Researcher: The target is a thioredoxin-like protein from Bacteroidota: MKLKLITLFFIASIFTTHVKAQETALRVLQDAITQAKVENKNIFIKYSASWCGWCRVMDKKIKSRSCKDLFDSNYVMVTLVAKESPKNKNLENPGAFELLKIHNGEKSGLPFWAILNNSGEMIKNSLNKNGRNLGCPGTKDEVLEFINILRTTSSLSEKNLKIIAEKFL

The starting design is a 77-residue minibinder: QERRRQESEEEEQRKQQRRRFQQMIEQIEKMAKQKAGSGNSHLIKMFLQVAKYMANDGENPKSVQRLLQLLIQLLAQ

Where do they meet?

Modeller: The binder's second and third helices cover a hydrophobic patch formed by target L26, L29, I33, L99 and I102, bordered by polar residues such as T24, E98 and K101. All structures and binding effects here are predicted; none are measured.

Researcher: How would you characterise the effect of E2R on the binder?

Modeller: Predicted binding improves greatly. Position 2, in the first helix, has no steady target contact as glutamate or arginine, so direct contacts don't explain the gain. Elsewhere, binder L70 now meets target R27, and binder E59 settles against target E98 and near E92, despite their like charges. E2R joins the baseline.

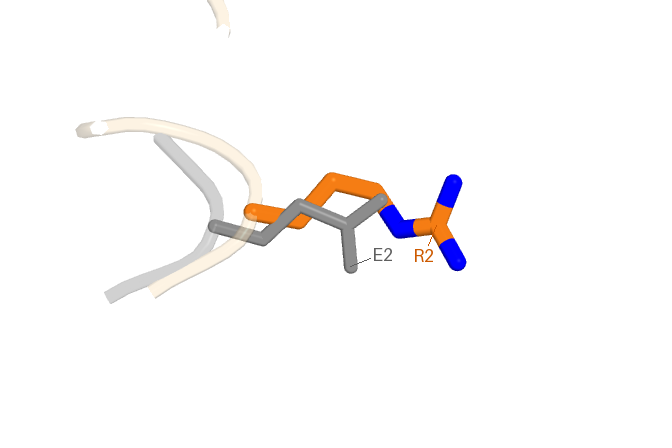
E2R, with the old side chain in gray and the new in orange; target residues, blue in the close-ups, are too distant to appear here. In every panel, a dashed line is a polar contact in that particular model; the text goes by what most predictions agree on, which may be fewer bonds.

Researcher: Does H42F make the binder stick better?

Modeller: No, predicted binding is much worse. In the second helix, H42 rests against target G120 and E121 and hydrogen-bonds to the G120 backbone. Phenylalanine touches both but cannot form that bond, which probably accounts for the loss. Binder E59 also leaves target E98.

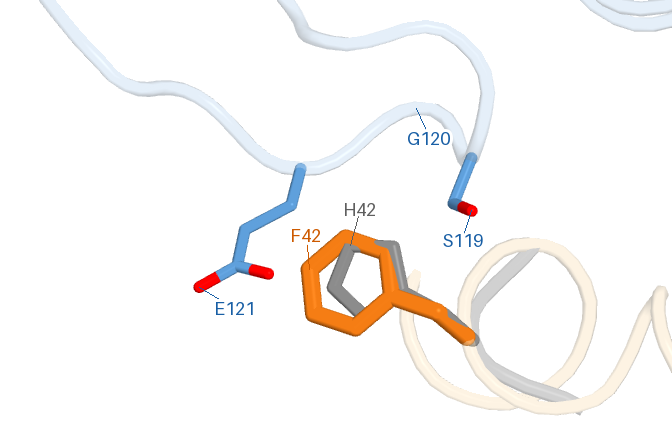
H42F beside target S119, G120 and E121.

Researcher: Is L70V likely to make it stickier?

Modeller: No, binding is likely about the same. L70, in the third helix, touches target T24, L26 and R27; the shorter valine keeps only L26 and R27. Leucine's extra reach seems to add little. The baseline keeps L70.

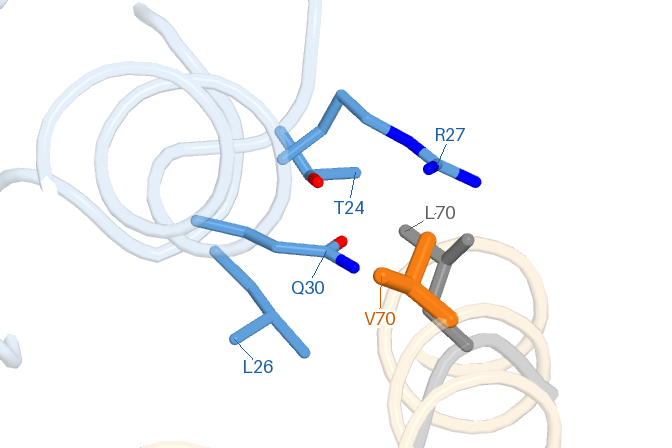
L70V with target T24, L26, R27 and Q30.

Researcher: What is the outcome of M54F?

Modeller: Predicted binding is severely impaired. M54, in the second helix, lies against target P94, G95 and E98. With phenylalanine, the binder's placement is uncertain. A rigid ring may fit poorly where flexible methionine can follow the target's surface.

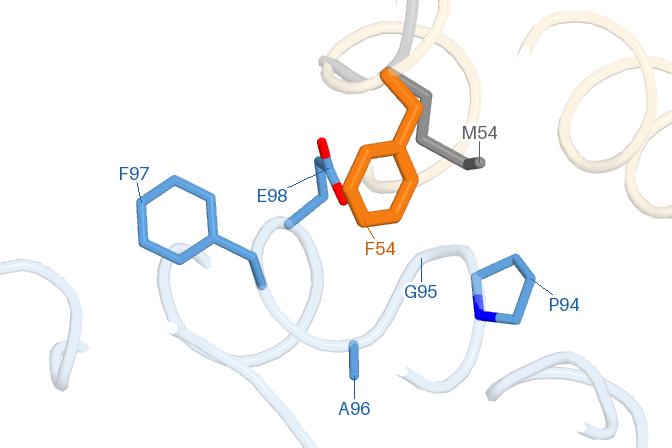
M54F overlaid on the baseline pose, with target residues P94 through E98.

Researcher: Does L71F improve binding?

Modeller: No, it is predicted to weaken it greatly. L71 reaches target L26 from the third helix, whereas phenylalanine finds no steady contact. Binder L43 also loses target L26 and L29, which binder V50 and M46 respectively pick up, and binder H42 stops resting on target G120. The larger ring seems to disturb the surrounding fit.

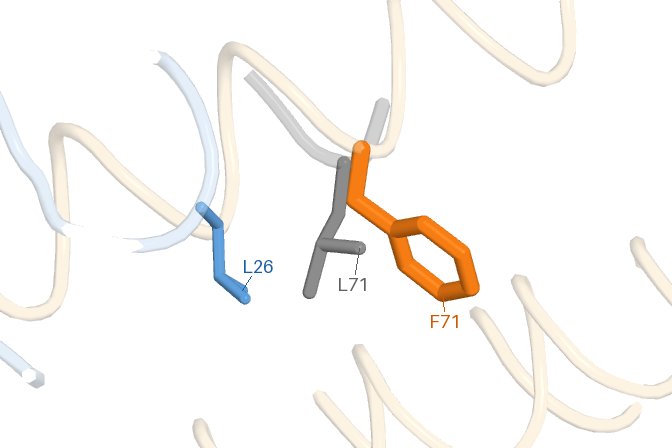
L71F beside target L26.

Researcher: Would F47M make the binder stickier?

Modeller: No, likely far less sticky. F47 sits mid-interface on the second helix, against target A25, L26, L29 and L99. Methionine reaches only L26 and Q30, suggesting it cannot fill the same space. Target L26 also trades binder L43 for V50, and binder H42 loses its hydrogen bond.

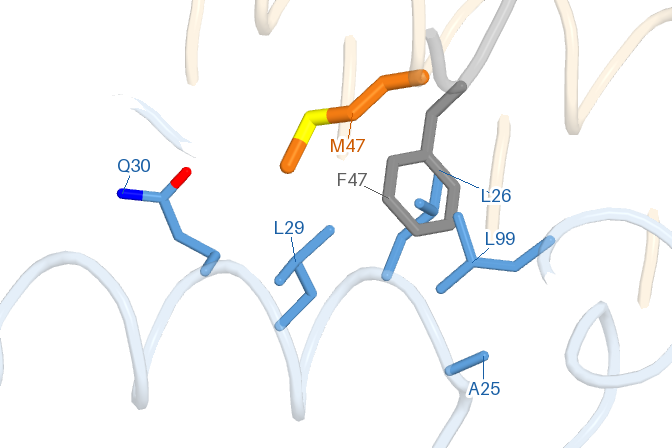
F47M among target A25, L26, L29, Q30 and L99.

Researcher: How does F47Y fare?

Modeller: Predicted binding falls sharply, and no reliable bound arrangement emerges. Tyrosine keeps the ring but adds a hydroxyl, which plausibly lacks room or a hydrogen-bond partner among the nonpolar target side chains around F47.

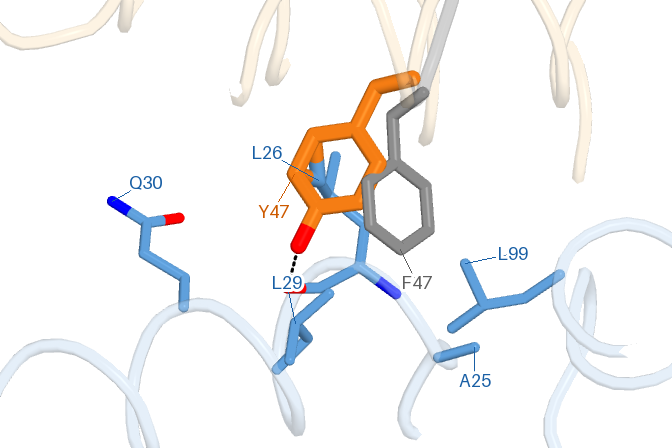
F47Y among target A25, L26, L29, Q30 and L99.

Researcher: Does E59P help the binder hold on?

Modeller: No, modelled binding is much worse. E59, in the loop between the second and third helices, forms a salt bridge with target K89, though it lies near acidic E92 and E98. Proline makes no steady contact. Binder H42's hydrogen bond and L43's contact with target L26 also go. Losing the charge pair may let the binder shift.

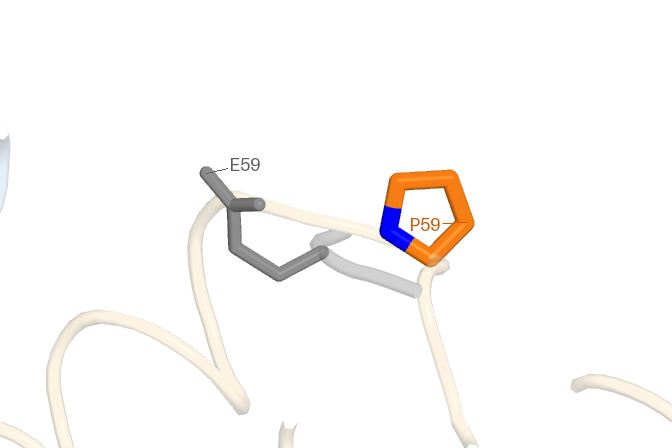
E59P, with the previous binder overlaid on the new pose and no target residue close enough to draw.

Researcher: Is F47L likely to be stickier?

Modeller: No, likely much less so, and the binder cannot be placed with confidence. Leucine is hydrophobic but smaller and branched. Together with methionine and tyrosine, it suggests that the space between target A25, L26, L29 and L99 suits phenylalanine's particular size and flat, nonpolar shape.

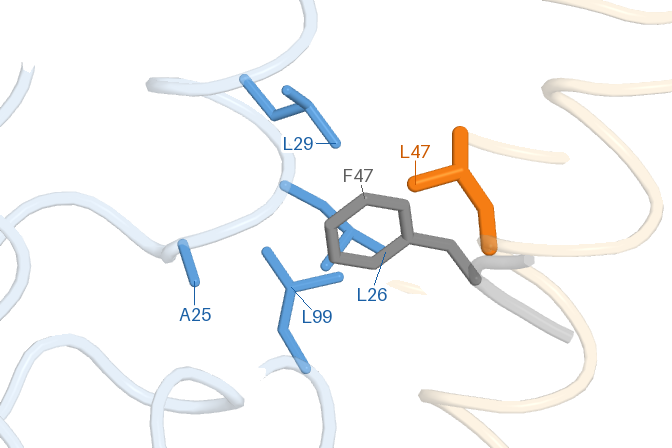
F47L with target A25, L26, L29 and L99.

Researcher: What does V50E do to binding?

Modeller: It is predicted to impair it badly, leaving the pose in doubt. V50, one helical turn from binder F47, nestles against target G95, E98 and L99. Glutamate there would probably bury a negative charge beside the target's own E98.

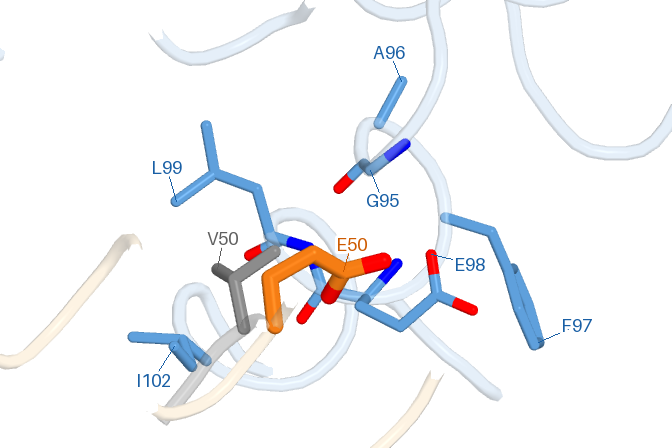
V50E overlaid on the baseline pose, with target G95 through L99 and I102.

Researcher: Does V50D make it stick better?

Modeller: No, predicted binding is again far worse, with no dependable pose. Aspartate is closer to valine in size, so the charge it shares with glutamate is the likelier problem in this sheltered spot by target E98 and L99.

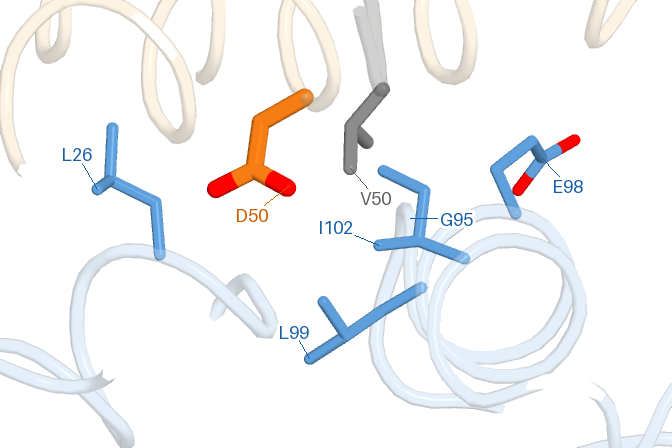
V50D overlaid on the baseline pose, with target L26, G95, E98, L99 and I102.

Researcher: Should E59M make the binder stickier?

Modeller: No, it is expected to be far less sticky. Methionine only grazes target P94, G95 and E98, and cannot pair with K89. As with proline, binder H42 loses target G120, and binder V50 replaces L43 against target L26. Two very different residues giving the same pattern suggests that the salt bridge outweighs the nearby repulsion.

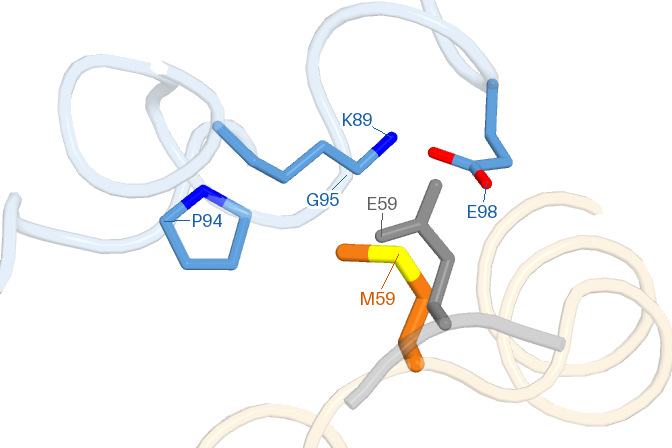
E59M with target K89, P94, G95 and E98.

Researcher: How would you describe the outcome of M46Y?

Modeller: Predicted binding is heavily impaired. M46, in the second helix, touches target L99 and I102; tyrosine retains only I102. One turn away, binder H42 loses its hydrogen bond and its contacts with target G120 and E121. The ring may be too bulky to let this end of the helix settle.

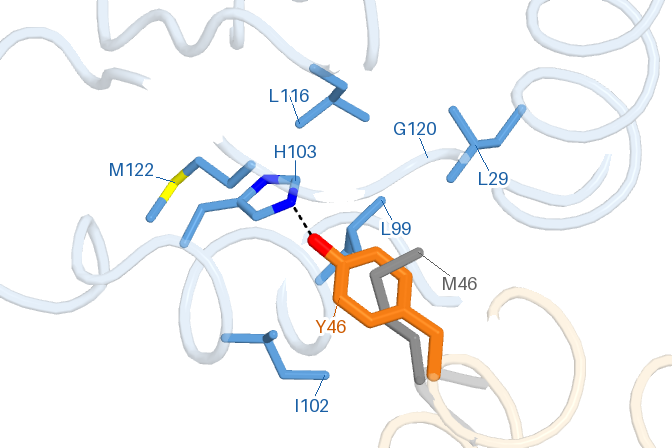
M46Y with nearby target residues, including L29, L99, I102, H103 and G120.

Researcher: Does L74F strengthen binding?

Modeller: No, the prediction is much weaker binding and an unresolved pose. L74, late in the third helix, lies against target L26 and Q30. As at binder position 71, a ring may be too large for the space around target L26.

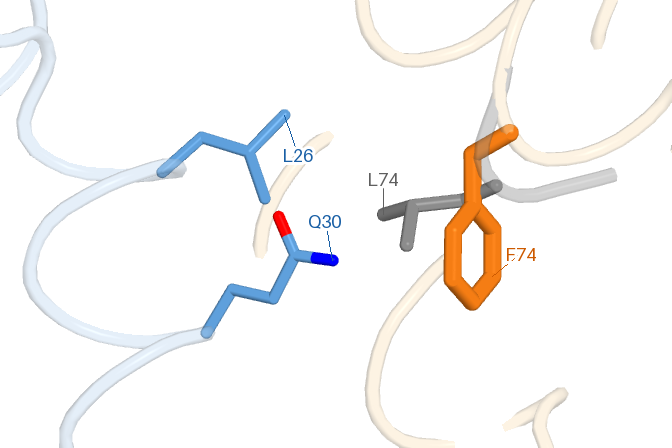
L74F overlaid on the baseline pose, with target L26 and Q30.

Researcher: Is M46F likely to make it stickier?

Modeller: No, likely far less sticky, and no trustworthy placement emerges. Phenylalanine lacks tyrosine's hydroxyl yet also fares badly, which points to the ring itself as a poor substitute for methionine against target L99 and I102.

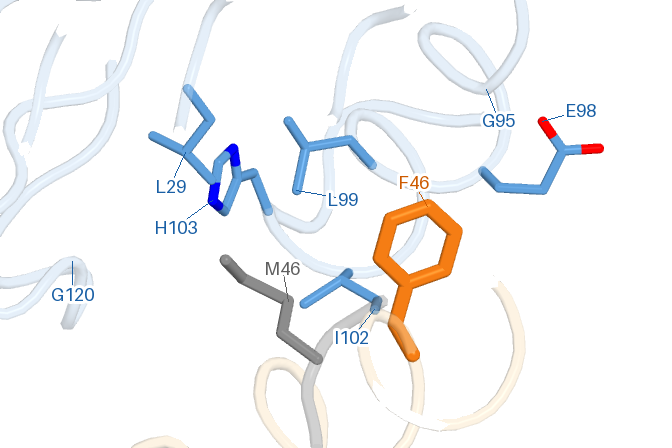
M46F with nearby target residues, including L29, L99, I102 and H103.

Researcher: What is the effect of L70E?

Modeller: Predicted binding improves. Glutamate gives up leucine's contacts with target L26 and R27, but stays against T24 and gains a hydrogen bond to it. Since valine changed little, this edge position seems to benefit more from a polar partner for T24 than from hydrophobic bulk. L70E joins the baseline.

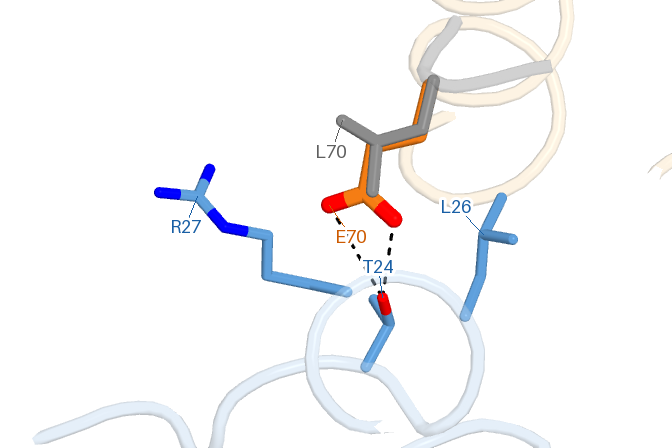
L70E with target T24, L26 and R27.

Researcher: Which design comes out best overall?

Modeller: The one carrying E2R and L70E, with a confidently modelled interface and far better predicted binding than the start. Its sequence is: QRRRRQESEEEEQRKQQRRRFQQMIEQIEKMAKQKAGSGNSHLIKMFLQVAKYMANDGENPKSVQRLLQELIQLLAQ

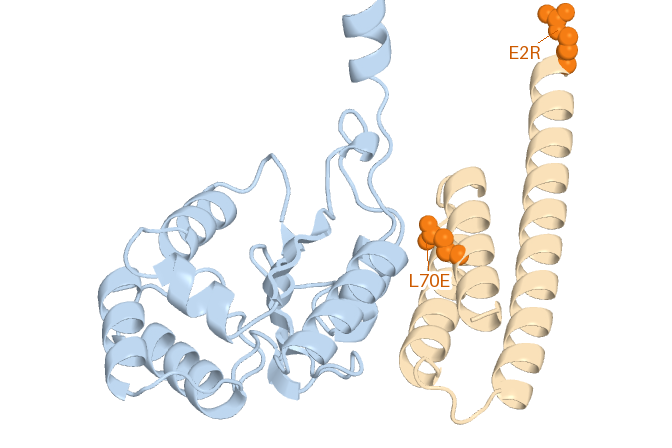
The final complex, with the target in pale blue, the binder in pale orange and the side chains that differ from the start as orange spheres.

Researcher: What does this target want from a binder?

Modeller: The predictions favor a closely fitted nonpolar centre. On the binder, that means phenylalanine at 47 against target A25, L26, L29 and L99, a small uncharged residue such as valine at 50, flexible methionines at 46 and 54, and leucines at 71 and 74.

At the edges they favor specific polar pairings: binder H42 with the backbone of target G120, binder E59 with target K89, and binder E70 with target T24. They also favor arginine over glutamate at binder position 2, for reasons the contacts leave unclear.

They argue against aromatic rings at binder positions 46, 54, 71 and 74, negative charge at 50, replacing F47 even with a close relative, and giving up the polar interactions at 42 and 59.